Biochemist: The target is a WYL domain-containing protein from Pelagibacterium, possibly a single domain of it: MNHVRMTYTERLLAIVQVYCAATGMTREQVSYQVFRDQRRLGRMAEGEASITVRSFDSALIWLSANWPATEQWPDYLHRPVDVEVAQ

The starting binder is a nanobody: QVQLQESGGGLVQAGGSLRLSCAASGRTSSIINIGWFRQAPGKEREFVATVFWLVNHTVYADFVKGRFTLSRDNAKNMVYLQMNSLKPEDTAVYYCGALTSFDPPTKAEEYNYWGQGTQVTVSS

Here is the predicted structure of the unmutated complex.
Amino acid sequence: MNHVRMTYTERLLAIVQVYCAATGMTREQVSYQVFRDQRRLGRMAEGEASITVRSFDSALIWLSANWPATEQWPDYLHRPVDVEVAQ
Amino acid sequence: QVQLQESGGGLVQAGGSLRLSCAASGRTSSIINIGWFRQAPGKEREFVATVFWLVNHTVYADFVKGRFTLSRDNAKNMVYLQMNSLKPEDTAVYYCGALTSFDPPTKAEEYNYWGQGTQVTVSS
């Protein structure tokens, strides 16, 4: 059990995994939507890439804004409350 | 490196309930998902439910429709599948699997370790 000390990459990969399971989107499709690079998340999963805090925050904003209404947000991750960046 | 053992299967009348258990041992710190799949004769393993270990989230196959609940006991590395309102079409061998990578957890081919399976038979 290791919910206590996740890296930003692990947090992102975990929530993307949930999103893909709930929506039917592939990791590559999510990677393109968030990073305009369909390989980015795969490289993170293979340990070949990392993420800055700023990019992590932006990815979570996208996920929150596109989260399926029928799926709960995961318990261990804070959901960004401000999905409307312009206010 | 991860060992899994299912238990709790058996024969039950339609409308009845069973609770399946999956005990995980070995390198349990590497687990990303524990999932339940089922296999009826002549069919491929079908996704039933999975728990996302790191974020404590659960996703179910559409056919479950609230009849099954997946839960875990962290202290014992146990995962439970409570199956209620059982139907004859739920008859299958139920397998628990462990996924040790951030791959699609609803696809049986992505899982790295499997238990031996436990038979569930639902009579009409």

Where does it sit?

Structural biologist: Against a helical surface around target A14, Q17 and V18, flanked by loops. Numbering is sequential along each chain, with no antibody scheme. Every structure and binding verdict here is computed, not measured.

Biochemist: The first round makes binder mutations N33->G and N56->D. What happens?

Structural biologist: They are predicted to be severely damaging. N33 in CDR1 hydrogen-bonds to target Q17, and N56 in CDR2 rests against target Y76. Glycine cannot make that side-chain bond and aspartate adds charge, but no reliable pose emerges to separate their effects.

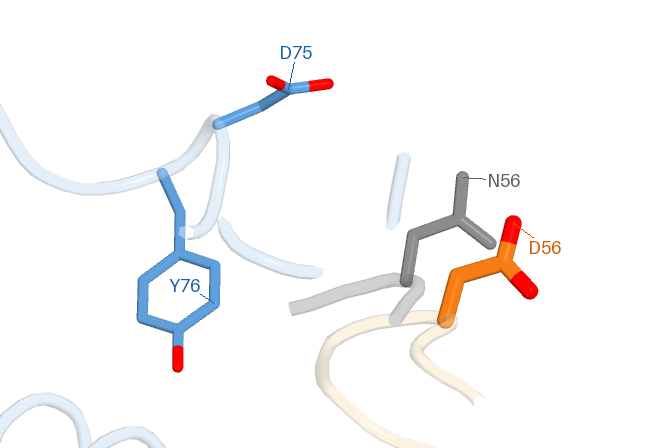
N56->D near target D75 and Y76, with the old side chain gray, the new one orange and target residues blue. In every panel, a dashed line is a polar contact in that particular model; only those that persist from model to model count as bonds in the text.

Biochemist: And N56->A with S101->D?

Structural biologist: That is predicted to bind far worse, again without a dependable pose. Alanine offers target Y76 less surface, while CDR3 position 101, which only grazes target Q17, becomes charged. Either could matter.

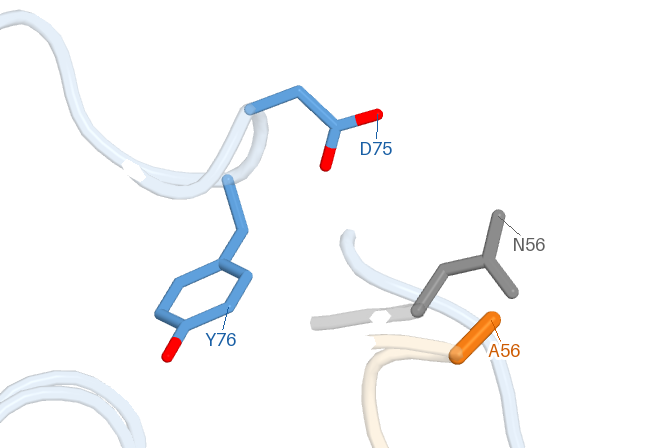
N56->A beside target D75 and Y76.

Biochemist: What about I32->V and F102->Y?

Structural biologist: The pair is computed to be strongly unfavorable. I32 in CDR1 brushes target Q17; F102 in CDR3 lies on target L13 and A14, its backbone hydrogen-bonding to target R27. With no trustworthy pose, why such conservative changes cost so much is unclear.

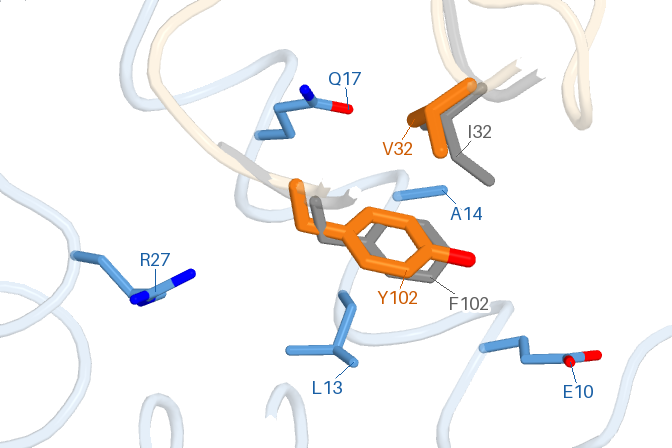
F102->Y and I32->V with target L13, A14, Q17 and R27.

Biochemist: Next, F52->I with F102->K?

Structural biologist: They are predicted to impair binding sharply, leaving the pose uncertain. F52 in CDR2 covers target Q17 and V18. Both aromatic rings go, and lysine probably suits the nonpolar patch at target L13 poorly.

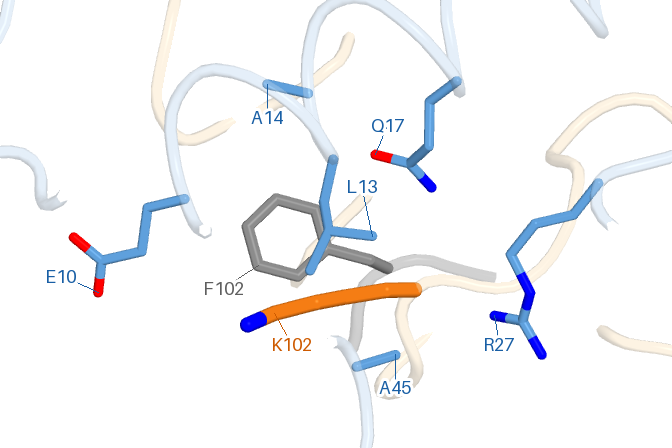
F102->K near target L13, A14 and R27.

Biochemist: How about W53->L with F102->Y?

Structural biologist: This is predicted to improve binding, and both mutations enter the working design. Tyrosine keeps phenylalanine's contacts with target L13, A14 and R27, while CDR2 position 53 has no stable contact before or after. Contacts don't explain the gain, but F102->Y alone evidently doesn't account for the third round's loss.

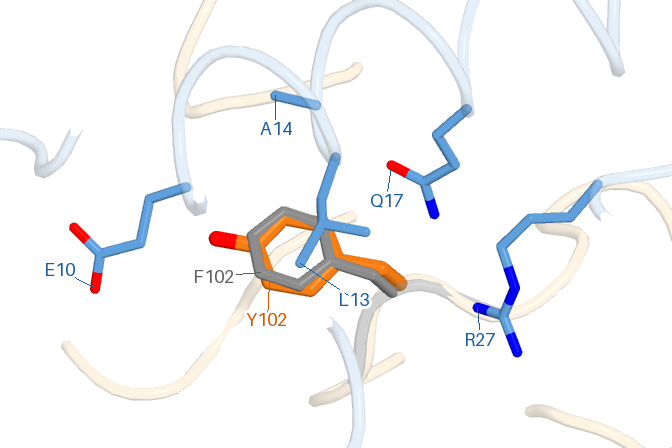
F102->Y against target L13, A14 and R27.

Biochemist: On that background, V59->I and P105->R?

Structural biologist: Those are predicted to be highly deleterious and are dropped. In CDR2, I59 extends valine's contact with target A21 to A22 and E71. In CDR3, however, arginine loses proline's packing against target Q17 and A21. That snug ring may matter more than the contacts gained.

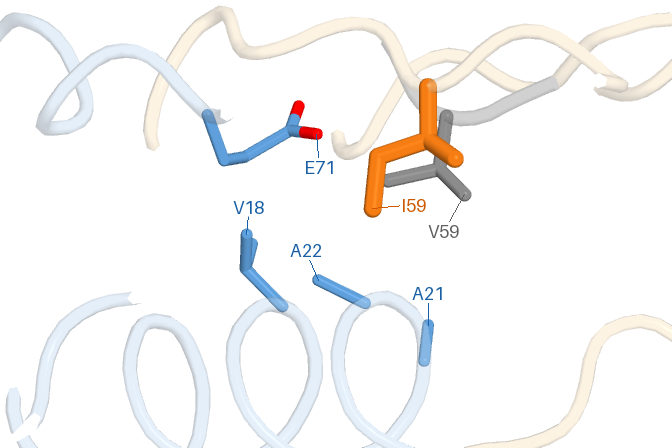
V59->I among target V18, A21, A22 and E71.

Biochemist: What do V55->I and E110->Y do?

Structural biologist: They are predicted to be advantageous, and both are kept. V55 in CDR2 touches target P74 and forms a backbone hydrogen bond with D75; the larger isoleucine instead meets target M6, A14 and Y76. Binder N56 leaves target Y76, and binder H57 stops packing against target E71. Better nonpolar filling is plausible, though CDR3 position 110 could contribute even without steady contact.

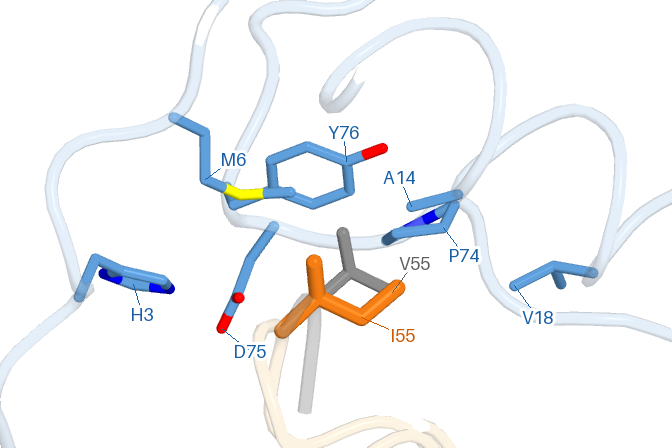
V55->I with target M6, A14, P74, D75 and Y76.

Biochemist: Then L54->V and T58->S, both in CDR2?

Structural biologist: The variant is predicted to bind worse and is set aside. Valine still touches target M6 and adds a backbone hydrogen bond to target H3, while position 58 skims target E71 either way. Shorter side chains may pack less well, but the contacts show no clear cause.

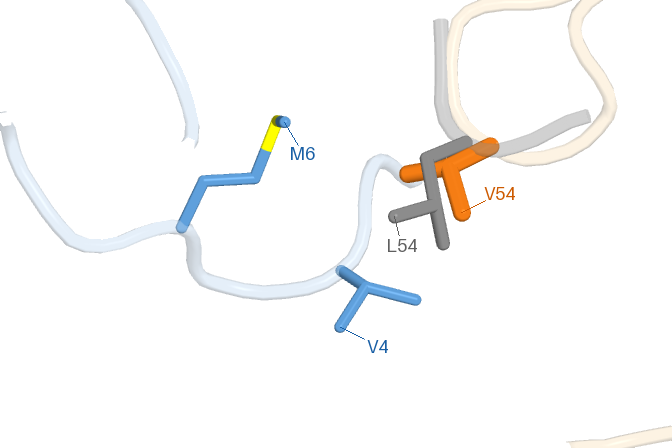
L54->V beside target V4 and M6.

Biochemist: And H57->R with P104->N?

Structural biologist: These are computed to be favorable and join the working design. In CDR2, arginine still lies against target V18, trades histidine's hydrogen bond to E71 for a salt bridge, and bonds to the Q72 backbone instead of packing on Q72 and P74. In CDR3, asparagine touches target C20 and hydrogen-bonds to its backbone, where proline had no lasting contact. These polar links may outweigh losses elsewhere, including binder Y102's bond to target R27. Binder L54 also reaches target E10, while binder D103 nears the like-charged target E28.

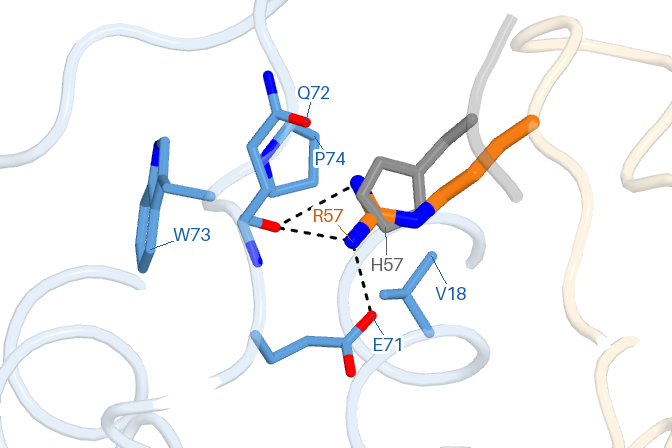
H57->R with target V18, E71, Q72 and P74.

Biochemist: What follows from L54->P and N104->Y?

Structural biologist: They are predicted to be very damaging, with no credible pose. Proline may distort the loop where leucine meets target M6 and E10, and bulky tyrosine may not reproduce asparagine's fit at target C20. Neither is kept.

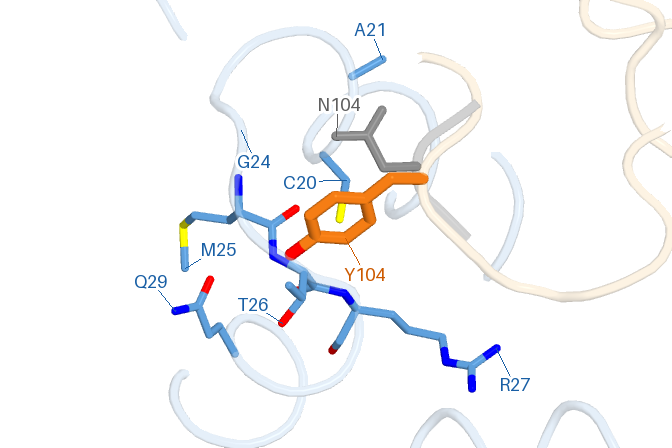
N104->Y, laid onto the earlier design's pose, near target C20, A21 and T26.

Biochemist: I32->L with Y110->L?

Structural biologist: That is predicted to be neutral, so the working design stands. Glancing contacts with target Q17 and T26, respectively, disappear, suggesting neither is essential. Binder Y102 regains its bond to target R27, and binder L54 leaves target E10.

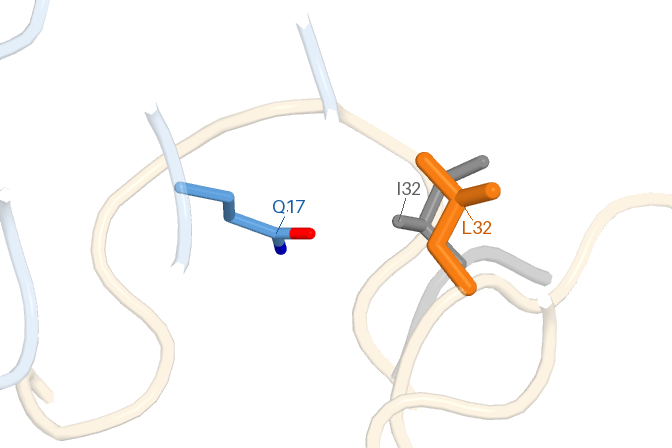
I32->L near target Q17.

Biochemist: And P105->A with Y110->N?

Structural biologist: The combination is predicted to impair binding greatly and is discarded. Alanine only brushes target Q17 and loses A21, while asparagine gives up a faint touch on target T26. Both proline replacements lose packing, which points toward position 105, although neither comes alone.

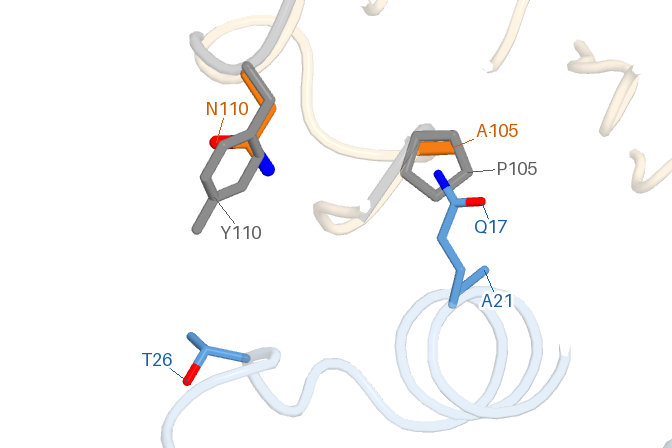
P105->A and Y110->N with target Q17, A21 and T26.

Biochemist: What about reverting with R57->H and Y102->F?

Structural biologist: This is predicted to be tolerated, with no real gain, so the working design is unchanged. Histidine swaps the salt bridge to target E71 for a hydrogen bond and packs against Q72 and P74 again. Phenylalanine keeps target L13 and A14, adding E10 and the backbone bond to R27. Unless their effects cancel, the earlier gains may owe more to binder L53 and N104.

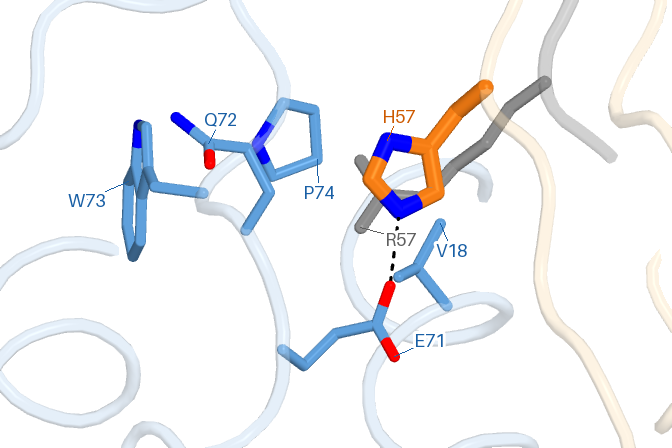
R57->H with target V18, E71, Q72 and P74.

Biochemist: How do L53->I and Y102->D fare?

Structural biologist: They are computed to be heavily unfavorable, yield no reliable pose, and are dropped. L53 has no stable contact to lose, whereas aspartate replaces the ring on target L13 and A14 with a small charged group. As with lysine, a mismatch with that nonpolar patch seems likely.

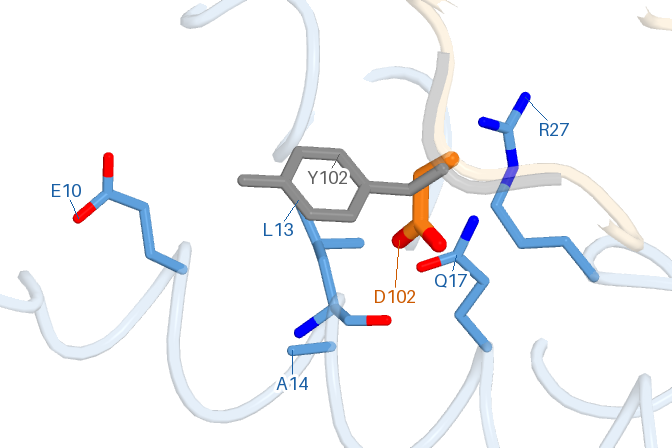
Y102->D, laid onto the earlier design's pose, near target L13, A14 and R27.

Biochemist: S30->R and K107->R?

Structural biologist: They are predicted to be neutral and aren't carried forward. These positions, in CDR1 and CDR3, make no persistent target contact before or after.

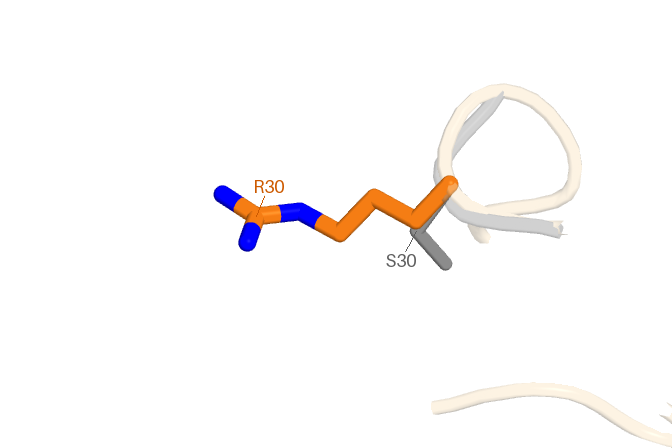
S30->R, with no target residue close enough to be drawn.

Biochemist: And L54->D with T106->I?

Structural biologist: The pair is predicted to be deleterious, so the working design stays. Aspartate keeps target M6 but loses E10, perhaps through charge repulsion. CDR3 position 106 contacts target A21 either way. Binder D103 moving away from target E28 and binder Y102 rebonding to target R27 apparently don't compensate.

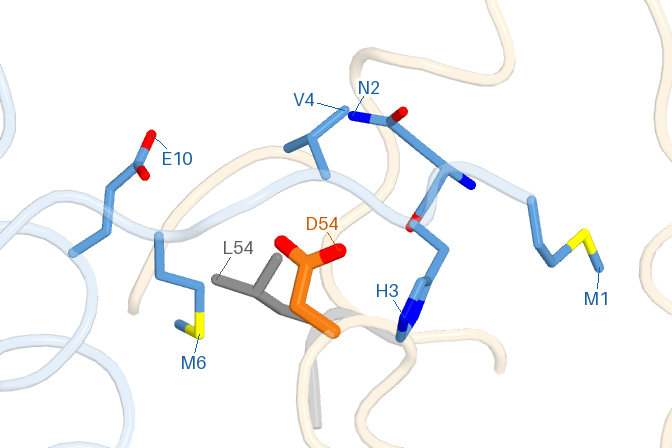
L54->D near target M6 and E10.

Biochemist: Which design is best overall?

Structural biologist: The one carrying W53->L, V55->I, H57->R, F102->Y, P104->N and E110->Y. It is predicted to bind far better than the start, with a confidently modelled interface: QVQLQESGGGLVQAGGSLRLSCAASGRTSSIINIGWFRQAPGKEREFVATVFLLINRTVYADFVKGRFTLSRDNAKNMVYLQMNSLKPEDTAVYYCGALTSYDNPTKAEYYNYWGQGTQVTVSS

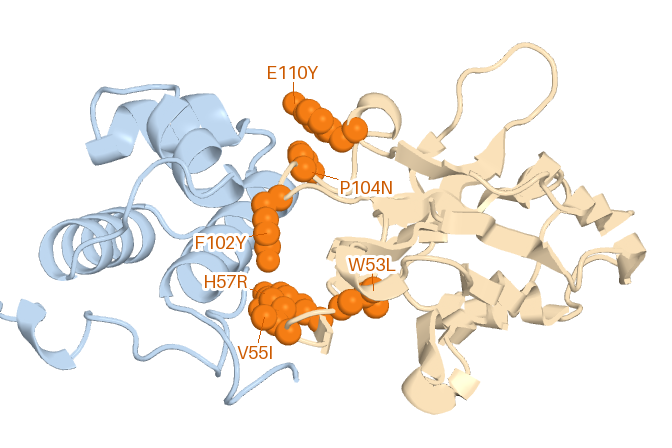
The final complex, target pale blue and binder pale orange, with side chains that differ from the start as orange spheres.

Biochemist: So what does this target want?

Structural biologist: The predictions favor nonpolar coverage: binder F52 on target Q17 and V18, binder L54 and I55 around target M6, phenylalanine or tyrosine at 102 on target L13 and A14, and binder P105 and T106 against target A21. They also favor polar partners: binder N33 for target Q17, arginine or histidine at 57 for target E71, binder D103 for target R27, and binder N104 for target C20's backbone. Since mutations come in pairs, individual blame is inferred, but the predictions argue against charge at 102, replacing P105, glycine at 33, and valine, proline or aspartate at 54.